The target was small ribosomal subunit protein bS6 from Alphaproteobacteria.

Target sequence: MPNYEHVFICRQDLTSAQAETIAEEFKGTLIDNGGKVFGTEYWGLRSIAYRMNKNRKGHYFMFKSESNSKAVAEMERLMNIHEDIMRFLTIKVKEHADGDSIMMNNKSKDDEERV

Starting nanobody, numbered sequentially along the chain: QVQLVESGGGSVQAGGSLRLSCAASGQTLENYNIGWFRQAPGKEREGVAALIPEFDLIYYADSVKGRFTVSLDNAKNTVYLQMNSLKPEDTALYYCAAQEVKLGGRFEPGDFKYWGQGTQVTVSA

Co-folded model of the target and the binder:
């Protein structure tokens, strides 16, 4: 099965606990449809740098998976209709890196360094 | 609706550097996800980098991480690809591409609607 990094961003007025609950629900969707999840990262409540109308923040999550196309499509379908999701990204990767991403090292800073 | 024009290609020896530009007109690039792609002769077009300006996210292909850097100049409505430590394997026609921002994003060539004409990069041993 292909490897993926999934980034999604929840609206800022959620608590981190509420956003974590949403993250667990989407991981559950992947697993229930035959995918595997190898790691989850919460990147924090972060500023969104390139906005047209105002500066806002979002709760950033990343999780690493090995999934089939049907499992990914079902999760994406549910993300598309979820009112708290601002954006989601599906990035196909060759292999998962060991350890934390660079974003974990910088999650306490506003206007984080680009990954 | 958005028009993209790449420039800055050329010939360089291995270990050299080039900076590619992708100038946009018609729409501001802040409202698009941007990709750099390349195609070597006889090969499929492959992703080099993706830039998501709304969330300040950049992803690089593993083959170029640490050597290539993407930046956006909003005032000039231009995306740059700085290519350092160039290798013969980097020889390709390089394309800038854009897709309209949607709730979900994928970054394969088929997910991009707007393309520039391409600029040739040739790296000799």
């Amino acid at each position: 099965m292909p490897n993926y990094e999934h980034v999604f961003i929840c609206r800022q007025d959620l608590t981190s606990a509420q956003a974590e609950t949403i993250a667990e629900e989407f991981k559950g969707t992947l697993i229930d449809n035959g995918g595997k999840v190898f790691g989850t990262e919460y990147w924090g409540l972060r500023s969104i740098a390139y906005r047209m109308n105002k500066n806002r923040k979002g709760h950033y999550f990343m999780f690493k998976s090995e999934s089939n196309s049907k499992a990914v499509a079902e999760m994406e379908r549910l993300m598309n209709i979820h009112e708290d999701i601002m954006r989601f990204l599906t990035i196909k990767v060759k292999e998962h890196a060991d350890g934390d991403s660079i974003m974990m090292n910088n999650k306490s800073k506003d206007d984080e360094e680009r990954v | 609706q958005v028009q993209l024009v790449e420039s800055g290609g050329g010939s360089v020896q291995a270990g050299g550097s080039l900076r590619l530009s992708c100038a946009a007109s018609g729409q501001t690039l802040e409202n698009y996800n941007i990709g750099w792609f390349r195609q070597a002769p006889g090969k499929e077009r492959e992703g080099v980098a993706a830039l998501i300006p709304e969330f300040d996210l950049i992803y690089y292909a593993d083959s170029v991480k640490g050597r290539f850097t993407v930046s956006l100049d909003n005032a000039k409505n231009t995306v740059y690809l700085q290519m350092n430590s160039l290798k013969p394997e980097d020889t390709a026609l390089y394309y800038c591409a854009a897709q309209e921002v949607k709730l979900g994003g994928r970054f394969e060539p088929g997910d991009f609607k707007y393309w520039g004409q391409g600029t040739q990069v040739t790296v000799s041993a």

All structures and effects on binding were computed, and none was tested by experiment.

The first round combined Phe55Tyr in the nanobody's CDR2 with Arg106Tyr in CDR3, and predicted binding deteriorated sharply versus the starting design. Phe55 had rested against target Ile9, Ile48, Tyr60 and Arg87, while Arg106 formed a salt bridge with target Glu76. A hydroxyl in largely nonpolar surroundings or the lost charge could have been costly, but the variant could not be placed reliably on the target. The start remained the working design.

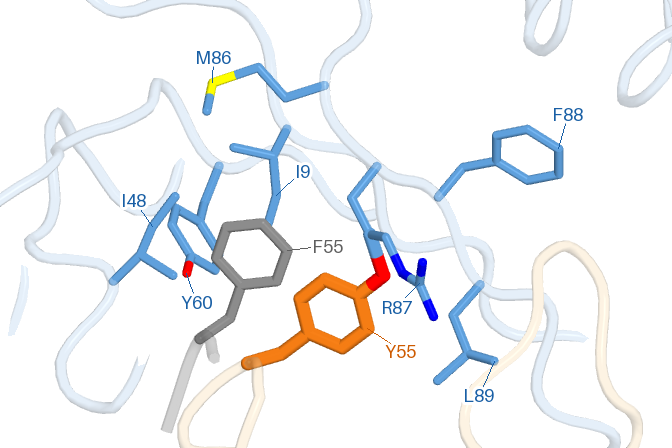
Phe55Tyr near target Ile9, Ile48, Tyr60 and Arg87, with the old side chain gray, the new one orange and target residues blue. Here and below, any dashes link polar atoms that lie close in one sampled model; the description keeps to bonds found in a majority of the models.

Leu57Phe and Ile58Leu in CDR2, with Gly104Leu in CDR3, appeared to impair modelled binding. Phe57 pressed against target Val7, Trp43, Leu89 and Ile91, and Leu104 against Glu76 and Phe88, where their predecessors had made only glancing contact. Position 58 had no lasting contact. However, binder Val101 and Arg106 lost their packing against target Arg87 and Thr90, respectively, suggesting that the added bulk displaced neighbors. The mutations were dropped.

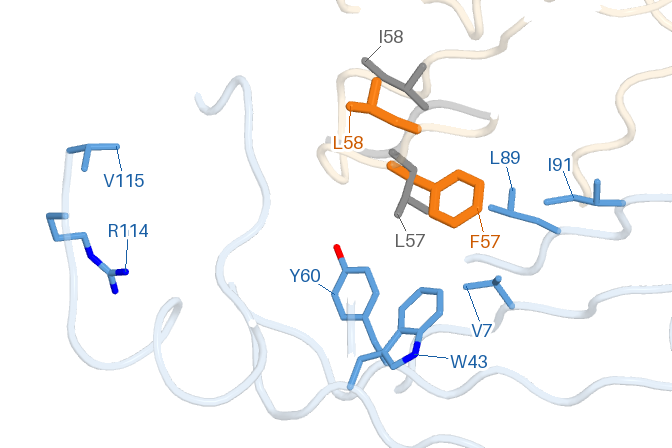
Leu57Phe and Ile58Leu with target Val7, Trp43, Leu89 and Ile91.

With the working design as the baseline, the CDR2 pair Ile52Phe and Ile58Val raised predicted affinity. Ile52 had touched target Leu89, and the broader phenyl ring reached Ile91 as well, although some packing elsewhere was lost. Position 58 still stayed clear of the target, so better coverage of this hydrophobic strand was the likelier, though unproven, explanation. Both mutations entered the working design.

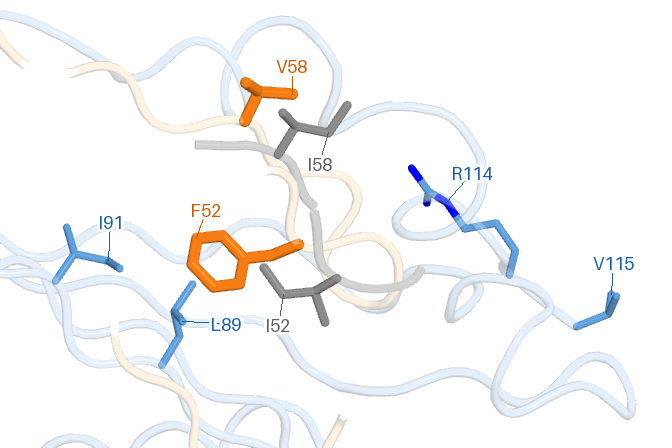
Ile52Phe and Ile58Val with target Leu89 and Ile91.

Judged against the working design, Leu103Lys in CDR3 conferred no clear change in computed binding. Lysine preserved leucine's contacts with target Asn80, Met86 and Phe88, including the main-chain hydrogen bond to Phe88. It also reached Ile85 and donated hydrogen bonds to the backbone of Met79, Asn80, His82 and Ile85. Carbonyls at a helix end suit an ammonium group, but the cost of stripping away its water may have offset the gain. Leucine stayed.

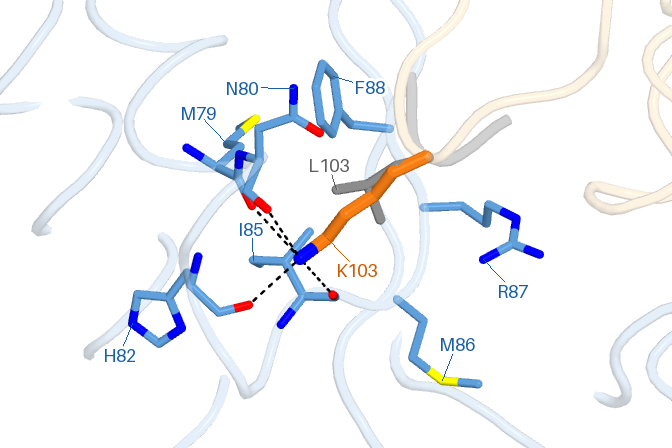
Leu103Lys with target Met79, Asn80, His82, Ile85 and Phe88.

The next variant combined Leu103Lys with Phe55Leu and Asp56Asn in CDR2, and its affinity was estimated to be higher than that of the working design. Leu55 kept phenylalanine's contacts with target Ile9, Arg87 and Leu89, gave up Val7 and Phe88, and made a backbone hydrogen bond to Tyr60. Asp56 had lacked a stable partner, whereas Asn56, whose amide can donate hydrogen bonds, engaged the backbone of target Ser47. Lys103 bonded as before. Since it had been neutral alone, the gain probably involved the CDR2 changes. All three were carried forward.

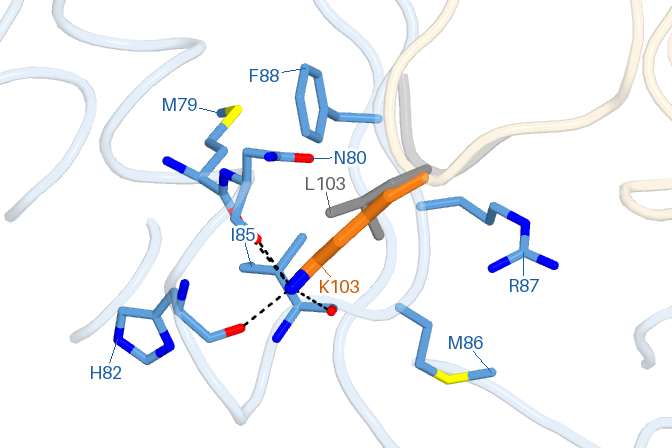
Leu103Lys with target Met79, Asn80, His82 and Ile85.

With Lys103Val, predicted binding held steady versus the working design. Valine lost lysine's hydrogen bonds to the end of the target helix but retained the packing and main-chain bond with target Phe88. Those extra bonds therefore seemed dispensable. Lys103 remained.

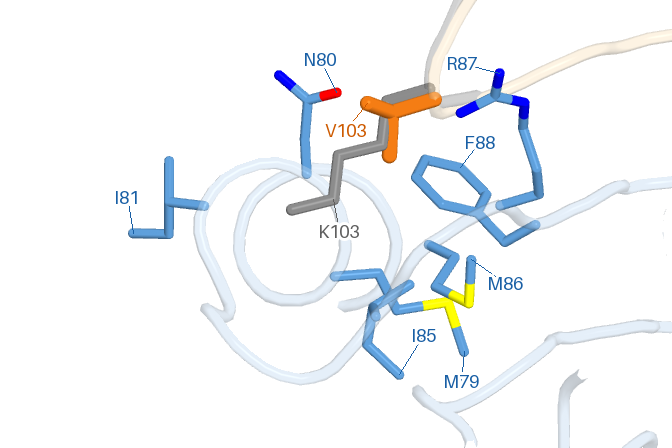
Lys103Val with target Met79, Asn80, Ile85 and Phe88.

Phe52Leu together with Leu55Phe appeared to impair modelled binding severely. Leu52 still touched target Leu89, and Phe55 kept the contacts with Ile9, Arg87 and Tyr60 while losing Leu89. These small differences did not explain so large a decline, though each mutation removed a residue introduced in an earlier gain. Neither was kept.

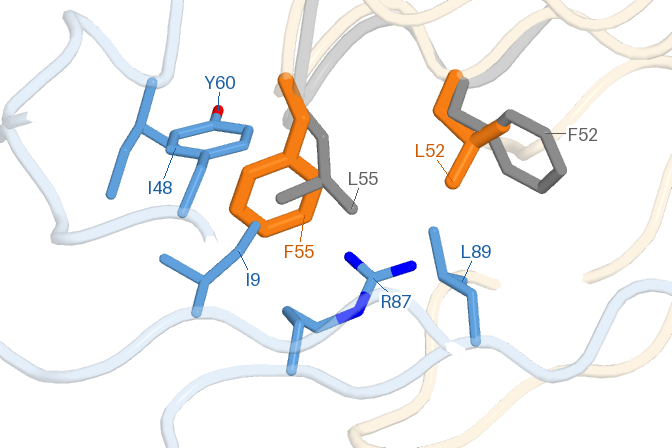
Phe52Leu and Leu55Phe with target Ile9, Tyr60, Arg87 and Leu89.

Relative to the working design, Leu57Ile kept predicted affinity at baseline. Both isomers lay against target Trp43 and Tyr60, so this aromatic surface seemed indifferent to where the side chain branched. Leu57 was retained.

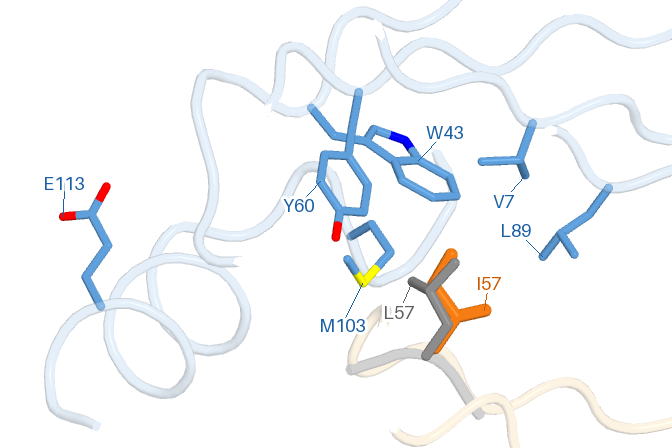
Leu57Ile with target Trp43 and Tyr60.

Judged against the working design, Phe52Arg and Tyr59Lys in CDR2 conferred greatly diminished binding in the prediction. Arg52 gave up the hydrophobic contact with target Leu89 and brought a positive charge close to Arg87. Lys59 preserved tyrosine's contact with target Ile91 and added a salt bridge to Glu5. Binder Gly105 also lost its main-chain bond to target Phe88. Repulsion and lost packing at position 52 were the more plausible causes, and the pair was discarded.

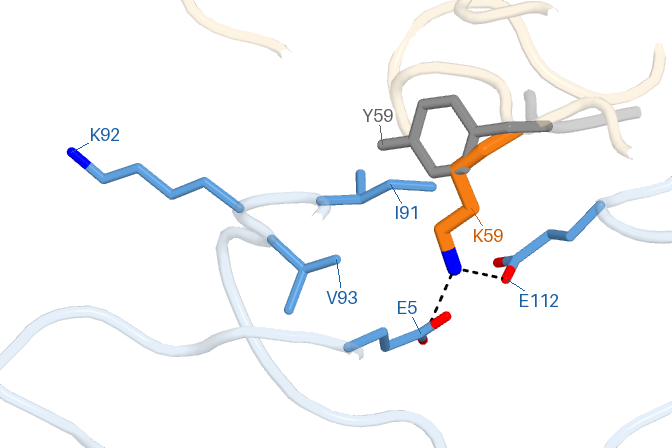
Tyr59Lys with target Glu5 and Ile91.

The affinity of a CDR2 variant carrying Glu54Ser and Leu57Ser was estimated to be lower than that of the working design. Glu54 had formed a salt bridge with target Arg87, a main-chain bond with Ala49 and contacts with Ile48 and Tyr50, whereas serine merely leaned on Arg87. Ser57 no longer reached target Trp43 or Tyr60. Either loss could have mattered, and both mutations were set aside.

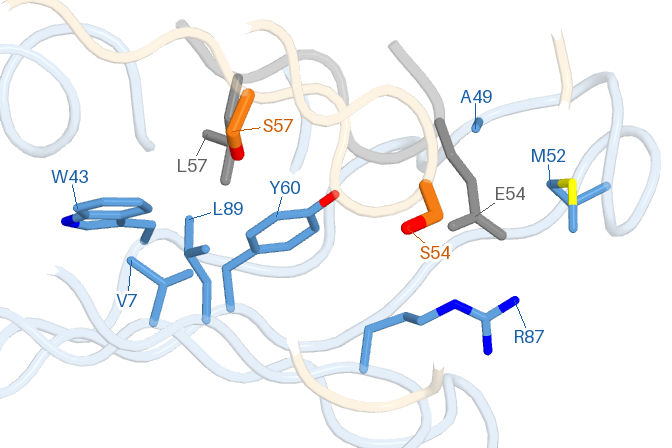
Glu54Ser and Leu57Ser with target Trp43, Ala49, Tyr60 and Arg87.

With Glu54Asp, computed binding was essentially unchanged from the working design. The shorter acid lost contact with target Ile48 and Tyr50 but kept the Arg87 salt bridge and Ala49 bond, while binder Asn33, Lys102 and Phe107 gained hydrogen bonds. Charge seemed to matter more than length. Glu54 stayed.

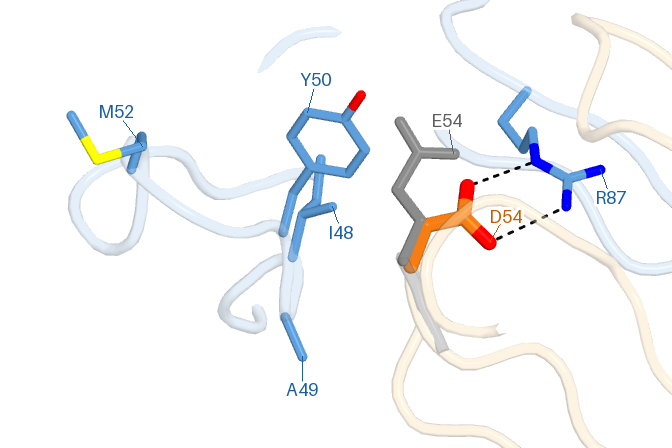
Glu54Asp with target Ile48, Ala49, Tyr50 and Arg87.

Leu55Glu with Leu57Ile appeared to have no effect on predicted binding. Glu55 preserved leucine's contacts and took over the salt bridge to target Arg87 from binder Glu54. Ile57 stayed against target Tyr60 and exchanged Trp43 for Val7 and Leu89. The charge pair had moved rather than multiplied, which may explain the even result. Neither mutation was adopted.

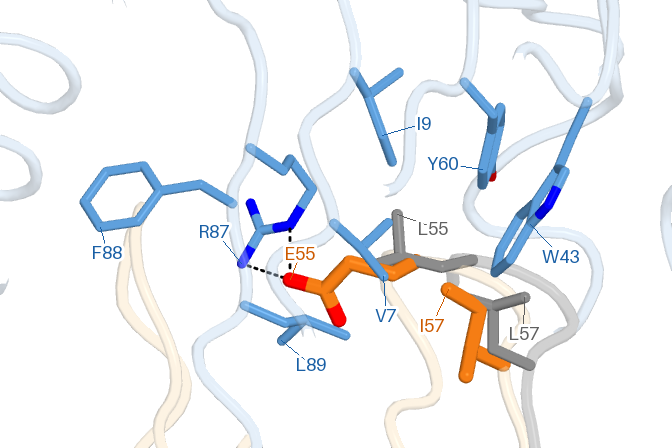
Leu55Glu and Leu57Ile with target Val7, Ile9, Tyr60, Arg87 and Leu89.

With the working design as the baseline, Asn56Asp and Lys103Gly lowered predicted affinity substantially. Aspartate, unable to donate asparagine's hydrogen bond, only grazed target Ser47. Gly103 retained the main-chain bond to target Phe88 but none of the side-chain contacts, and binder Glu54 lost its bond to target Ala49. Because valine had been tolerated at 103, the likelier causes were the missing Phe88 packing, a floppier loop or the change at 56. The working design stood.

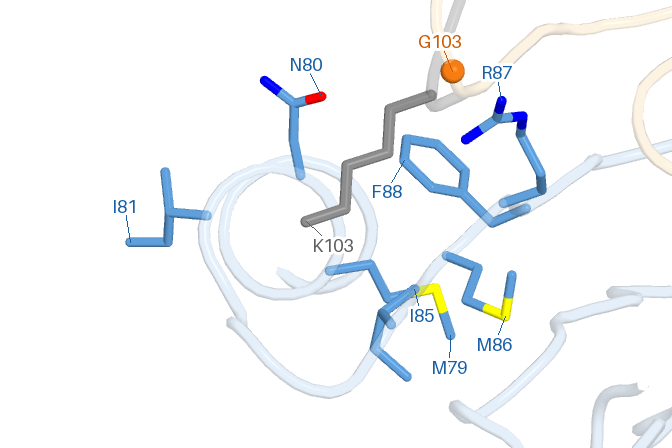
Lys103Gly with target Met79, Asn80, Ile85 and Phe88.

Judged against the working design, Gly105Val in CDR3 conferred improved binding in the model. Valine made the same main-chain hydrogen bonds to target Phe88 and Thr90 as glycine. Nearby, binder Phe107 gained a main-chain bond to Thr90 and settled against Ile91, although Leu55 lost contact with target Leu89. Beta-branched residues favor extended conformations, so valine may have steadied CDR3 alongside the target strand. It joined the working design.

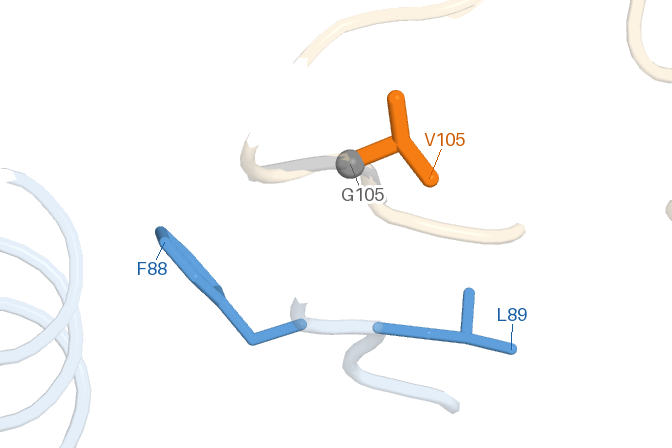
Gly105Val with target Phe88 and Leu89.

The Tyr59Val variant's affinity was estimated to be close to that of the working design. Valine touched target Ile91 just as tyrosine had, suggesting that this contact needed neither a ring nor a hydroxyl. Tyr59 was kept.

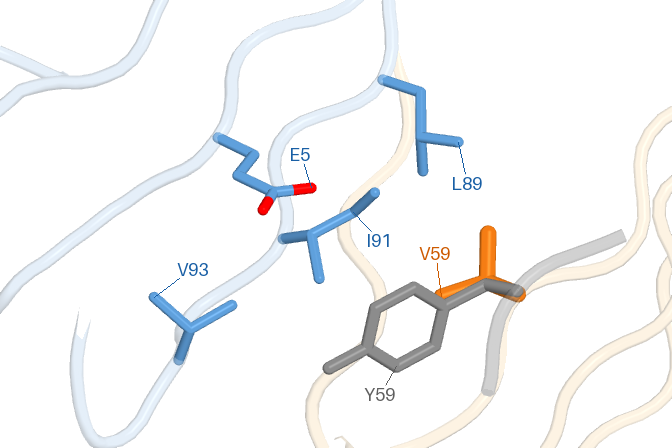
Tyr59Val with target Leu89, Ile91 and Val93.

With Glu30Leu in CDR1, predicted binding stayed level with the working design. The salt bridge to target Arg51 disappeared and leucine found no regular partner, but binder Asn31 formed a hydrogen bond to that arginine, perhaps compensating. Glu30 remained.

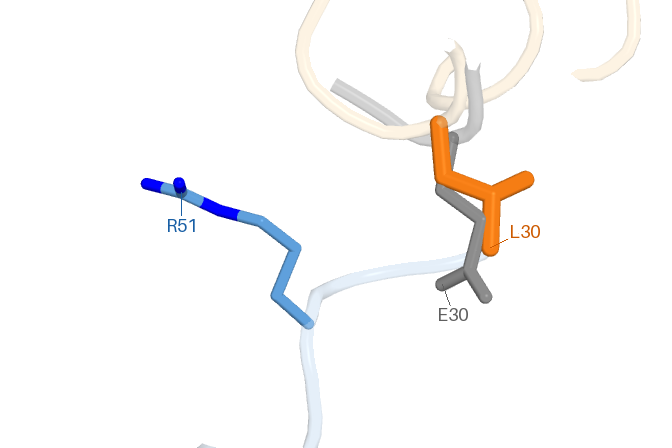
Glu30Leu with target Arg51.

Phe52Trp, Leu57Val and Arg106Asn together appeared to weaken modelled binding. Trp52 kept target Leu89 and added Ile91, while Val57 preserved the contacts with Trp43 and Tyr60. Asn106, however, could not maintain the salt bridge to target Glu76, and binder Asn56 lost its bond to Ser47. These polar losses may have outweighed the extra packing. The mutations were not adopted.

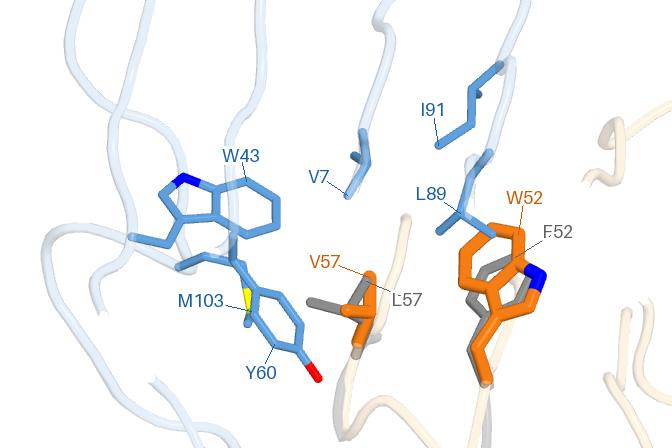
Phe52Trp and Leu57Val with target Trp43, Tyr60, Leu89 and Ile91.

The best design overall carried Ile52Phe, Phe55Leu, Asp56Asn, Ile58Val, Leu103Lys and Gly105Val. It had a confidently modelled interface and was predicted to bind far better than the start.

Final sequence: QVQLVESGGGSVQAGGSLRLSCAASGQTLENYNIGWFRQAPGKEREGVAALFPELNLVYYADSVKGRFTVSLDNAKNTVYLQMNSLKPEDTALYYCAAQEVKKGVRFEPGDFKYWGQGTQVTVSA

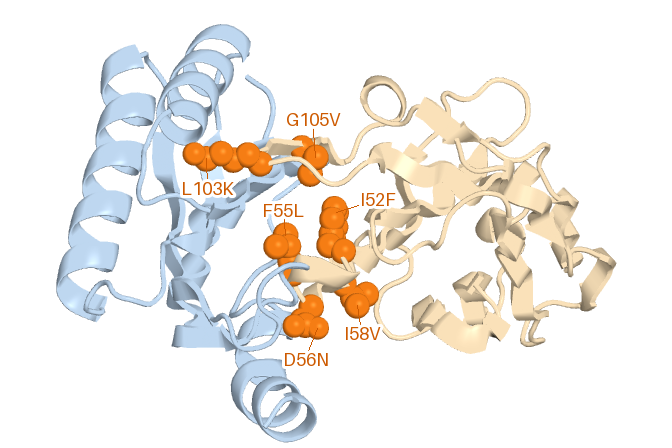
The final complex, with the target pale blue, the nanobody pale orange and side chains that differ from the start as orange spheres.

The predictions favored a binder that paired its CDR3 backbone, through positions 103, 105 and 107, with target Phe88 and Thr90. Valine was preferred to glycine at 105, the only gain traced to a single mutation. Leucine, lysine or valine served at 103, each resting against Phe88.

In CDR2, the favored design placed phenylalanine at 52 over target Leu89, leucine at 55 against Ile9 and Arg87, asparagine at 56 beside the Ser47 backbone, and a mid-sized aliphatic residue at 57 against Trp43 and Tyr60. Glutamate was also tolerated at 55, and binder positions 30 and 59 were permissive. The favored charges were an acid facing target Arg87 and an arginine at 106 facing target Glu76.

The predictions argued against a positive charge near target Arg87, stripping positions 54, 57 or 103 down to serine or glycine, and extra bulk at 57 and 104, although these warnings all came from combined mutations. Additional contacts alone did not reliably improve predicted binding.